Biochemist: The residue that catches my eye is a loop aspartate on the target, met by a phenylalanine and by arginines from the binder. The target is a bacterial periplasmic or secreted lipoprotein, possibly just one domain of it, and its partner is a 76-residue minibinder.

The target sequence is: MNSREIIRRLEKCDFALLRVNGSHHVFGGPHGQRVVVPHHGKGRDIPTGTLRNIFRQAGWAWPPETEEPR

The starting binder is: SRMRRLIEQADRAVEAENATEMLRALEELIEIAPPEIARYLRNVIDFLRENRDDELAIDVMRASWRFIRRRFEAMQ

In silico complex, binder last:
Amino acid sequence: MNSREIIRRLEKCDFALLRVNGSHHVFGGPHGQRVVVPHHGKGRDIPTGTLRNIFRQAGWAWPPETEEPR
Amino acid sequence: SRMRRLIEQADRAVEAENATEMLRALEELIEIAPPEIARYLRNVIDFLRENRDDELAIDVMRASWRFIRRRFEAMQ
């Protein structure tokens, strides 16, 4: 799962960009959550540890469900 | 109306993936937006000014605009 996919999901969950700190994008959610999305270039997967932190910050269930299998 | 036209311009910029046109639209829109919305417009404007060539610029721009647009719609 890459940064583009995370940002797309944040978009659907009503998150907005708050600021950029160096290579990290900080998003704020409707309940005051803050999610830090690192810049990993398109197509690169986010390391699992970092991805788990993103999910925790966003309040999403871990591990992720794949959206591919239909 | 001017607000509606500017919102439409921003919609088109997102669809065209044109960060430069988006920046132009947002810079005008912020002048007439309520303070709560203007805050988020400022964040996107600052981001685009510093990061328009970033590989994720379009994705960030789109997500942020969807959030802001919902706020405009809630004003009705």
């Amino acid at each position: 799962m890459n940064s583009r996919e995370i940002i797309r999901r944040l978009e659907k969950c009503d998150f907005a960009l708050l600021r950029v700190n160096g290579s990290h994008h900080v998003f704020g959610g409707p309940h005051g959550q803050r999610v830090v999305v690192p810049h990993h270039g398109k197509g690169r997967d986010i390391p699992t540890g970092t991805l788990r932190n993103i999910f925790r910050q966003a309040g999403w269930a871990w591990p992720p469900e794949t959206e591919e299998p239909r | 109306s001017r607000m509606r036209r500017l919102i439409e311009q921003a919609d088109r910029a997102v669809e065209a993936e044109n960060a430069t046109e988006m920046l132009r639209a947002l810079e005008e829109l912020i002048e007439i937006a309520p303070p709560e919305i203007a805050r988020y417009l400022r964040n996107v404007i600052d981001f685009l000014r510093e990061n328009r060539d970033d590989e994720l610029a379009i994705d960030v721009m789109r997500a942020s605009w969807r959030f802001i647009r919902r706020r405009f719609e809630a004003m009705q």

How do they fit together?

Structural biologist: Every structure and outcome here is a computational prediction, and none comes from an assay. Your aspartate is target Asp14. Binder helix 4 runs past it and along a target helix bearing Arg4, Ile7 and Glu11. Binder helix 3 lies against the strand around target Leu17, and the loop between these binder helices reaches target His39 and Lys42. Each trial is compared with the parent, the best design so far.

Biochemist: What happens with p.Asn43Trp and p.Asp54Asn?

Structural biologist: The variant is expected to be a far weaker binder. In the parent, Asn43 on helix 3 hydrogen-bonds to the backbone of target Leu17 and rests against Leu18, while the binder's loop Asp54 hydrogen-bonds to target His39. The variant has no reliable placement, so its contacts are unknown. Tryptophan may be too bulky beside the strand, or the histidine may prefer a charged partner.

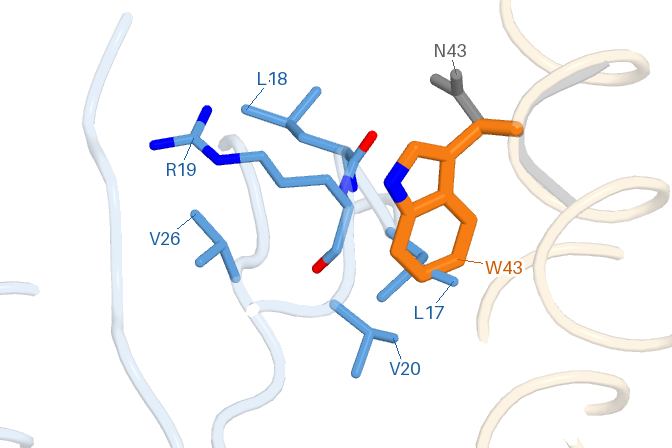
Binder p.Asn43Trp is overlaid on the parent's pose near target Leu17, Leu18 and Val20, with the old side chain gray, the new one orange and target residues blue. In every panel, a dashed line is a polar contact in that particular model; a bond that most other predictions lack is treated as absent in the text.

Biochemist: And p.Asp54Pro with p.Phe67Ile?

Structural biologist: Together they are predicted to diminish binding sharply. Proline cannot reproduce the side-chain hydrogen bond to target His39, and isoleucine lacks the broad ring that binder Phe67 lays across target Asp14, Phe15 and Ala16. No dependable complex emerges, and either loss could be responsible.

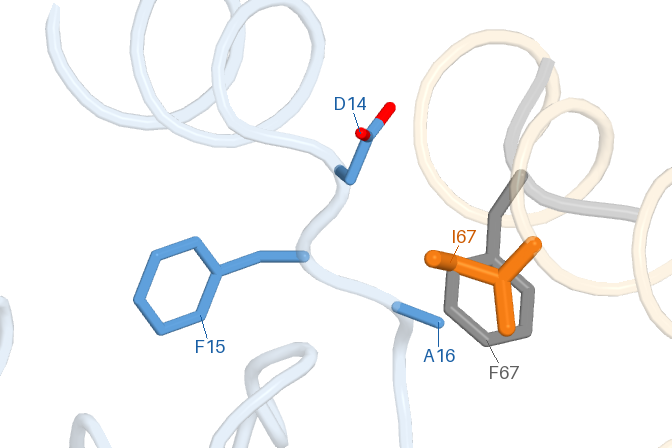
Binder p.Phe67Ile is shown with target Asp14, Phe15 and Ala16.

Biochemist: How about p.Leu56Asp with p.Val60Ile, both on helix 4?

Structural biologist: A much weaker binder is expected, with its docking unresolved. Binder Leu56 normally nestles among target Ser3, Arg4, Ile7 and His39, and binder Val60 touches target Leu17 and Phe27. Partly burying a charge is probably costly, although isoleucine's extra carbon could also crowd the interface.

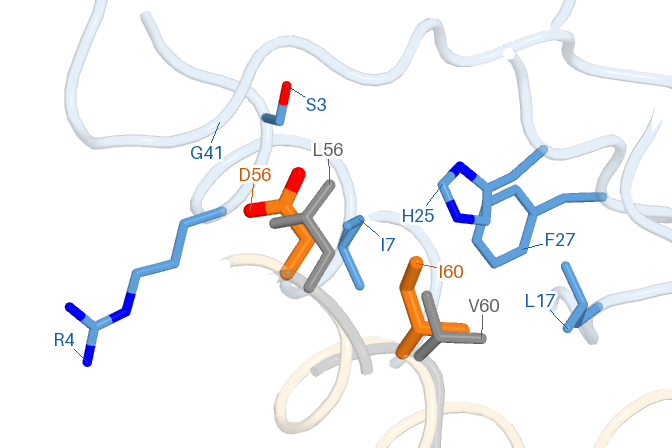
Binder p.Leu56Asp and p.Val60Ile appear with target Arg4, Ile7, Leu17 and Phe27.

Biochemist: What does p.Arg70Glu do alone?

Structural biologist: It is predicted to diminish binding greatly. Arg70, on binder helix 4, forms a salt bridge with target Asp14. The variant cannot be positioned with confidence, but the likely explanation is that glutamate turns an attraction into a repulsion.

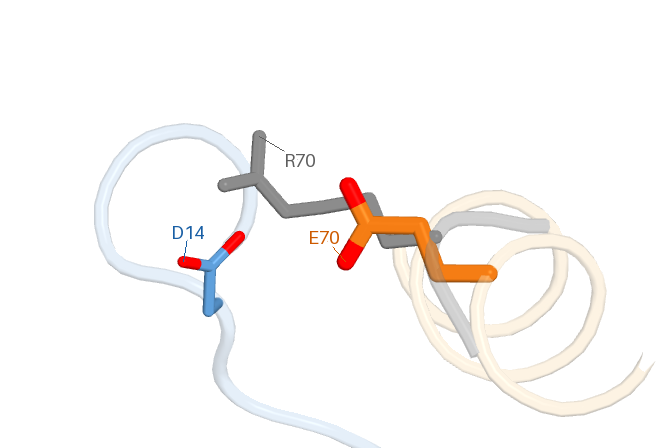
Binder p.Arg70Glu is drawn beside target Asp14.

Biochemist: And p.Ala63Ile?

Structural biologist: That is expected to give a far weaker binder. Ala63 sits midway along binder helix 4, against target Glu11. There is no trustworthy arrangement for the isoleucine variant, so I can only infer that its larger, branched side chain does not fit where the helices meet.

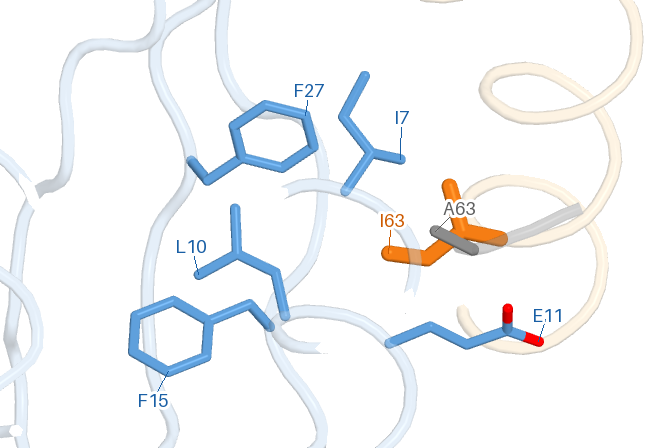
Binder p.Ala63Ile is shown among target Ile7, Leu10, Glu11 and Phe27.

Biochemist: What about p.Asp59Val?

Structural biologist: The mutation is predicted to diminish binding severely. Asp59 on binder helix 4 lies against target Arg4 and forms a salt bridge with it. Valine has no charge to offer the arginine, which plausibly explains why no clear bound position remains.

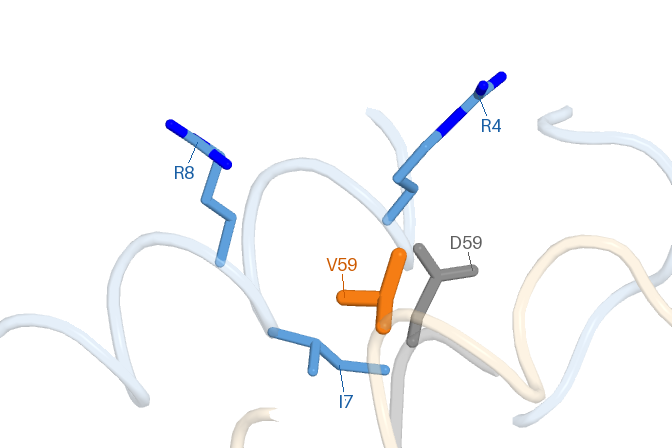
Binder p.Asp59Val appears with target Arg4, Ile7 and Arg8.

Biochemist: How does the trial of p.Glu55Gln and p.Arg71Tyr turn out?

Structural biologist: This is expected to be a much weaker binder, of uncertain orientation. The binder's loop Glu55 touches target Lys42 and hydrogen-bonds to its backbone, while binder Arg71 pairs with target Asp14. Both mutations remove a charge near an opposite one on the target, but their effects cannot be separated.

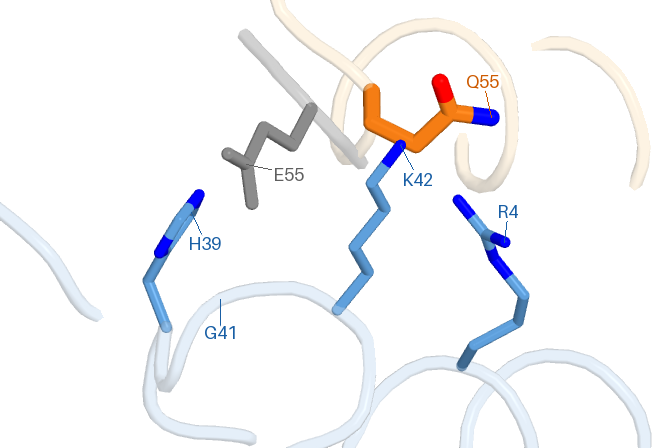
Binder p.Glu55Gln is overlaid on the parent's pose near target Arg4, His39, Gly41 and Lys42.

Biochemist: And p.Phe47Leu with p.Asp59Leu?

Structural biologist: They are predicted to diminish binding heavily, leaving no convincing complex. Phe47 on binder helix 3 covers target Leu17 and Val20, and leucine may cover them less well. Losing the charge that binder Asp59 presents to target Arg4 might be enough by itself, judging from the valine trial.

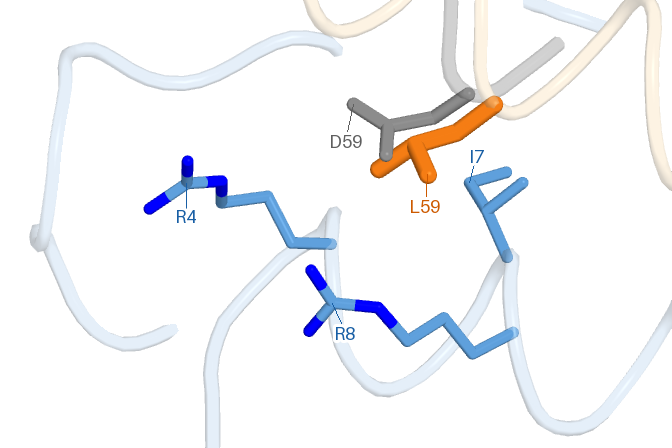
Binder p.Asp59Leu is shown with target Arg4, Ile7 and Arg8.

Biochemist: What about p.Ala63Thr?

Structural biologist: It is predicted to boost binding greatly, and this variant becomes the parent. Where alanine meets only target Glu11, threonine also reaches Leu10 and Phe27 and hydrogen-bonds to the backbone of Ile7. It branches like isoleucine, so its smaller size and its hydroxyl probably make the difference. Nearby, binder Ser64 now touches target Ala16, while binder Arg62 comes close to target Arg8, a possible source of repulsion.

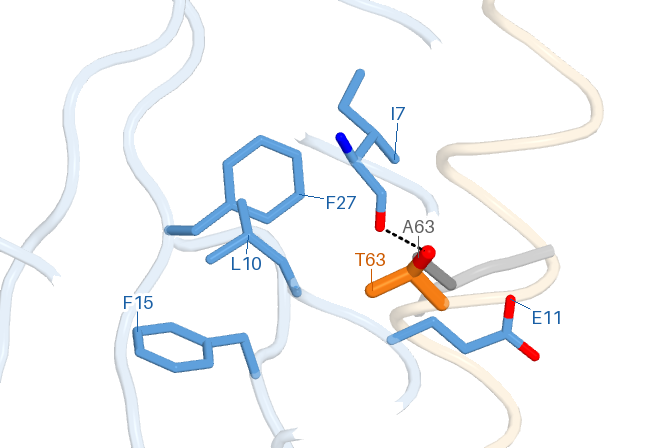
Binder p.Ala63Thr is shown among target Ile7, Leu10, Glu11 and Phe27.

Biochemist: On that parent, what do p.Ser64Leu and p.Arg66His do?

Structural biologist: The result is expected to be a far weaker binder, with no settled docking. Binder Ser64 sits against target Ala16 and hydrogen-bonds to the Leu17 backbone, and binder Arg66 forms a salt bridge with target Glu11. Leucine removes the hydroxyl and may crowd the strand, while histidine is shorter than arginine and mostly neutral.

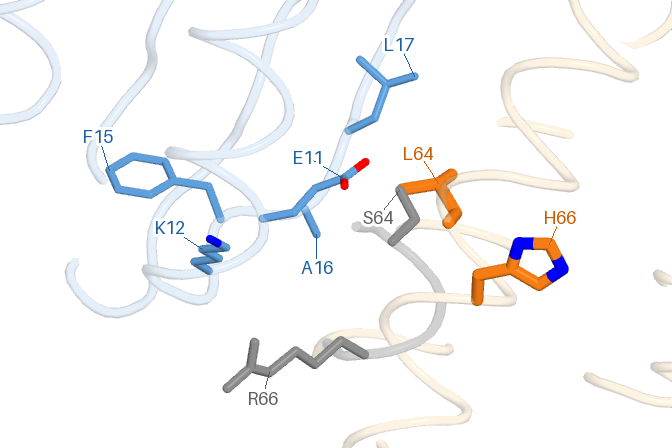
Binder p.Ser64Leu and p.Arg66His appear with target Glu11, Ala16 and Leu17.

Biochemist: And p.Leu56Gly by itself?

Structural biologist: That mutation is predicted to diminish binding steeply. The parent's leucine fits against target Arg4, Ile7 and His39, whereas the variant has no reliable fit to inspect. Glycine presumably leaves that space empty, and it may also loosen the start of helix 4.

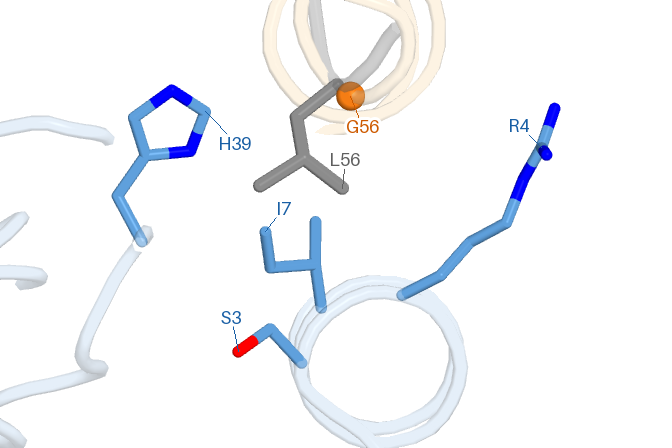
Binder p.Leu56Gly is overlaid on the parent's pose near target Ser3, Arg4, Ile7 and His39.

Biochemist: How do p.Asp59Trp and p.Arg70Asn fare?

Structural biologist: They are expected to make a much weaker binder. Neither neutral replacement can keep the parent's salt bridges, from binder Asp59 to target Arg4 and from binder Arg70 to target Asp14. Tryptophan's bulk could add to the cost, though the new geometry is too uncertain to tell.

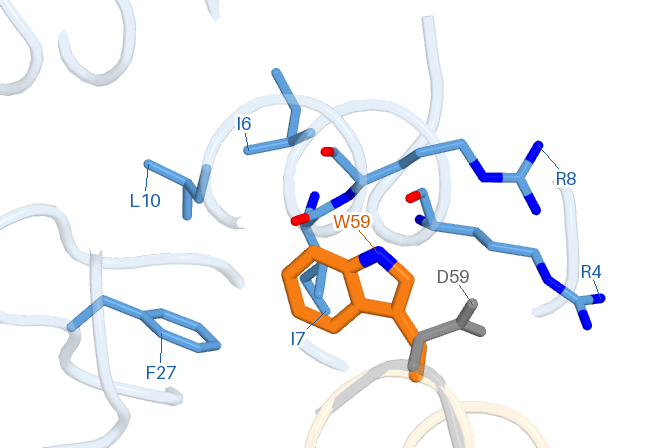
Binder p.Asp59Trp is overlaid on the parent's pose near target Arg4, Ile7 and Arg8.

Biochemist: What about p.Arg39Pro with p.Val44Leu, in binder helix 3?

Structural biologist: The pair is predicted to boost binding, and both mutations pass into the new parent. Neither position touches the target consistently, before or after. Elsewhere, binder Asn43 loses its hydrogen bond to the target Leu17 backbone, and binder Arg70 loses its packing against target Asp14 but keeps the salt bridge. These contacts do not explain the gain. A shift in the binder's own packing is conceivable, but neither mutation can take the credit alone.

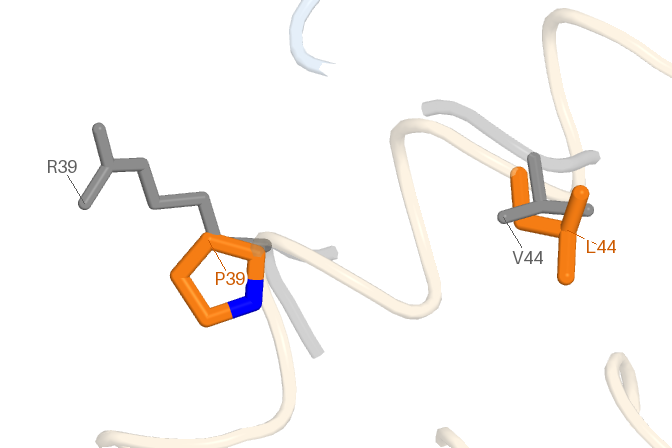
Binder p.Arg39Pro and p.Val44Leu are shown with no target residue near enough to draw.

Biochemist: What does p.Asp59Val do in this background?

Structural biologist: Once more, a far weaker binder is expected. In this parent, Asp59 forms salt bridges with target Arg8 as well as Arg4. The valine variant again lacks a credible placement, which supports the idea that this basic patch needs an acidic partner.

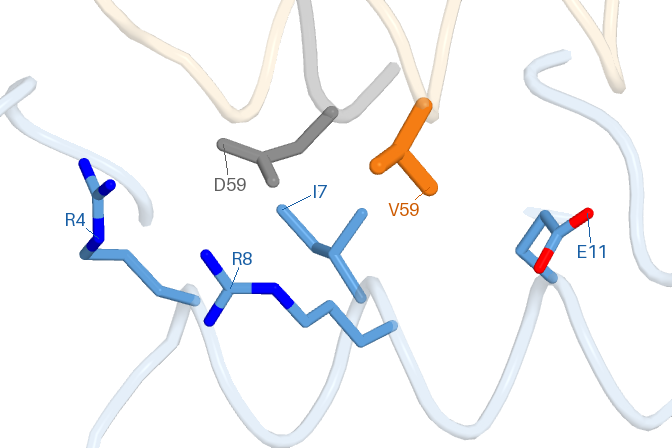
Binder p.Asp59Val is drawn with target Arg4, Ile7, Arg8 and Glu11.

Biochemist: And p.Leu56Phe with p.Asp59Thr?

Structural biologist: That combination is predicted to diminish binding drastically, and its contacts cannot be assigned. Threonine is polar but cannot replace the charge facing target Arg4 and Arg8. Phenylalanine stays hydrophobic, yet its rigid ring may not suit leucine's niche by target Ile7 and His39.

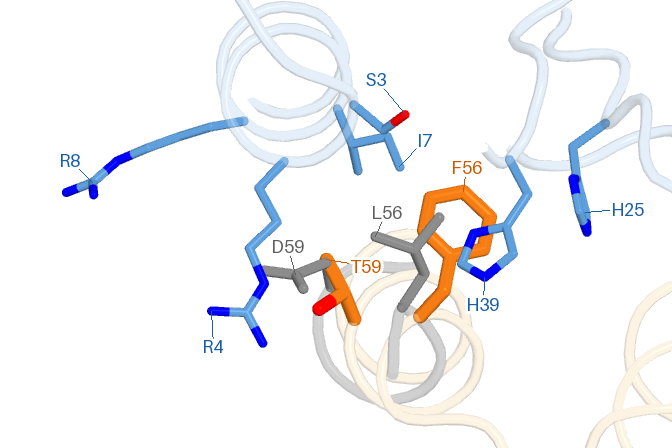
Binder p.Leu56Phe and p.Asp59Thr appear with target Arg4, Ile7, Arg8 and His39.

Biochemist: How about p.Leu56His with p.Arg66Tyr?

Structural biologist: The variant is expected to be a much weaker binder, without a well-defined complex. Histidine brings a polar ring to where leucine meets target Ile7 and His39, and tyrosine gives up the salt bridge to target Glu11. This trial alone cannot say which matters more.

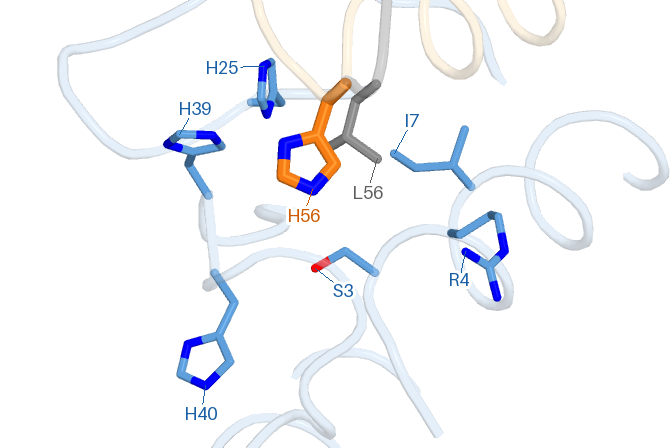
Binder p.Leu56His is shown with target Arg4, Ile7, His25 and His39.

Biochemist: What happens with p.Arg66Gly?

Structural biologist: Predicted binding is essentially unchanged, and the parent stays. The arginine's packing and salt bridge with target Glu11 disappear, and glycine makes no lasting contact, while binder Arg70 regains its packing against target Asp14. The bridge therefore looks dispensable. That suggests the earlier pairs involving binder position 66 suffer mainly from p.Ser64Leu and p.Leu56His, though glycine cannot tell us whether a ring fits here.

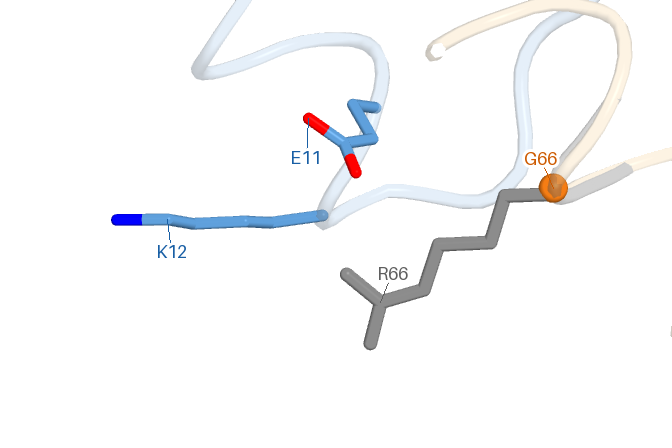
Binder p.Arg66Gly is drawn beside target Glu11 and Lys12.

Biochemist: And p.Phe47His with p.Leu56Met?

Structural biologist: These are predicted to diminish binding greatly. Binder His47 keeps target Leu17 but trades Val20 for His25. Binder Met56 keeps target Ile7 and His39 but trades Arg4 for His25. Binder Tyr40 gains contact with target Leu18, and binder Asp59 with target Ile7, while binder Glu55 stops resting against target His39 and Gly41. Poorer hydrophobic cover of the strand or a less snug loop may outweigh the new contacts.

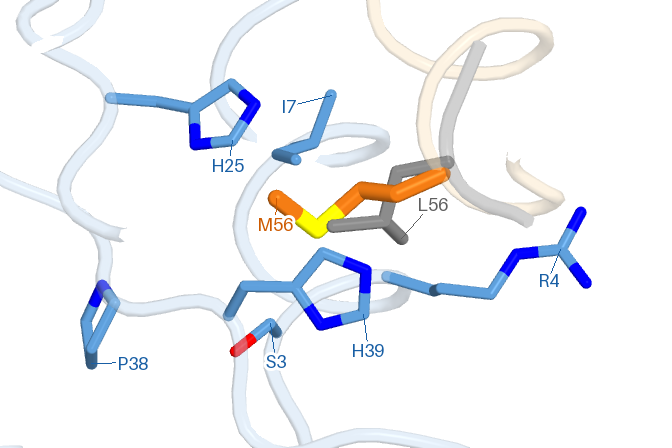
Binder p.Leu56Met appears with target Arg4, Ile7, His25 and His39.

Biochemist: What about p.Asp59Glu with p.Thr63Ala?

Structural biologist: The variant is expected to bind about as well as the parent, which is retained. Binder Glu59 keeps the salt bridges to target Arg4 and Arg8 and also reaches Ile7. Binder Ala63 touches only target Glu11, giving up threonine's hydrogen bond and wider packing. Binder Leu56 picks up target Ser3, and binder Ser64 loses target Ala16. Given threonine's earlier benefit, the longer acid may be compensating, but no trial isolates it.

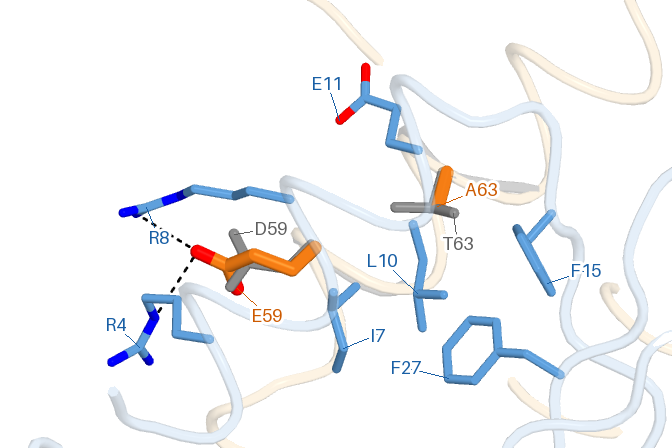
Binder p.Thr63Ala and p.Asp59Glu are shown with target Arg4, Ile7, Arg8, Glu11 and Phe27.

Biochemist: Which design is best overall?

Structural biologist: The one carrying p.Arg39Pro, p.Val44Leu and p.Ala63Thr. It is expected to be a far stronger binder than the starting design, and its interface is modelled with confidence.

Its sequence is: SRMRRLIEQADRAVEAENATEMLRALEELIEIAPPEIAPYLRNLIDFLRENRDDELAIDVMRTSWRFIRRRFEAMQ

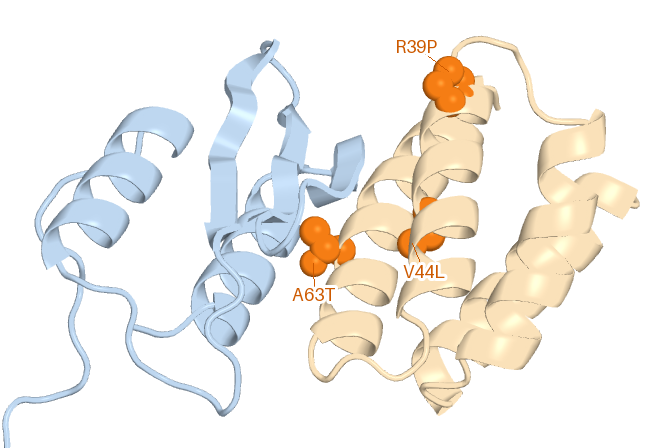
The whole final complex shows the target in pale blue and the binder in pale orange, with side chains that differ from the start as orange spheres.

Biochemist: So what does this target want from a binder?

Structural biologist: The predictions favor matched charges along helix 4, with an acid at binder position 59 facing target Arg4 and Arg8, and arginine at 70 facing target Asp14. They also favor closely fitted side chains: leucine at 56 against target Ile7 and His39, and threonine at 63, small enough to fit and able to hydrogen-bond to the target backbone. Arginine at binder position 66 appears optional.

The evidence is less direct where mutations come only in pairs. It supports keeping the binder's aromatic Phe47 and Phe67, compact Val60, polar Asn43 and Ser64 along the target strand, and charged Asp54, Glu55 and Arg71. Binder Pro39 and Leu44 are favored together, for reasons the interface does not reveal.

The predictions argue most clearly against removing the charge at binder position 59, reversing it at 70, stripping the side chain from 56, or putting something as bulky as isoleucine at 63.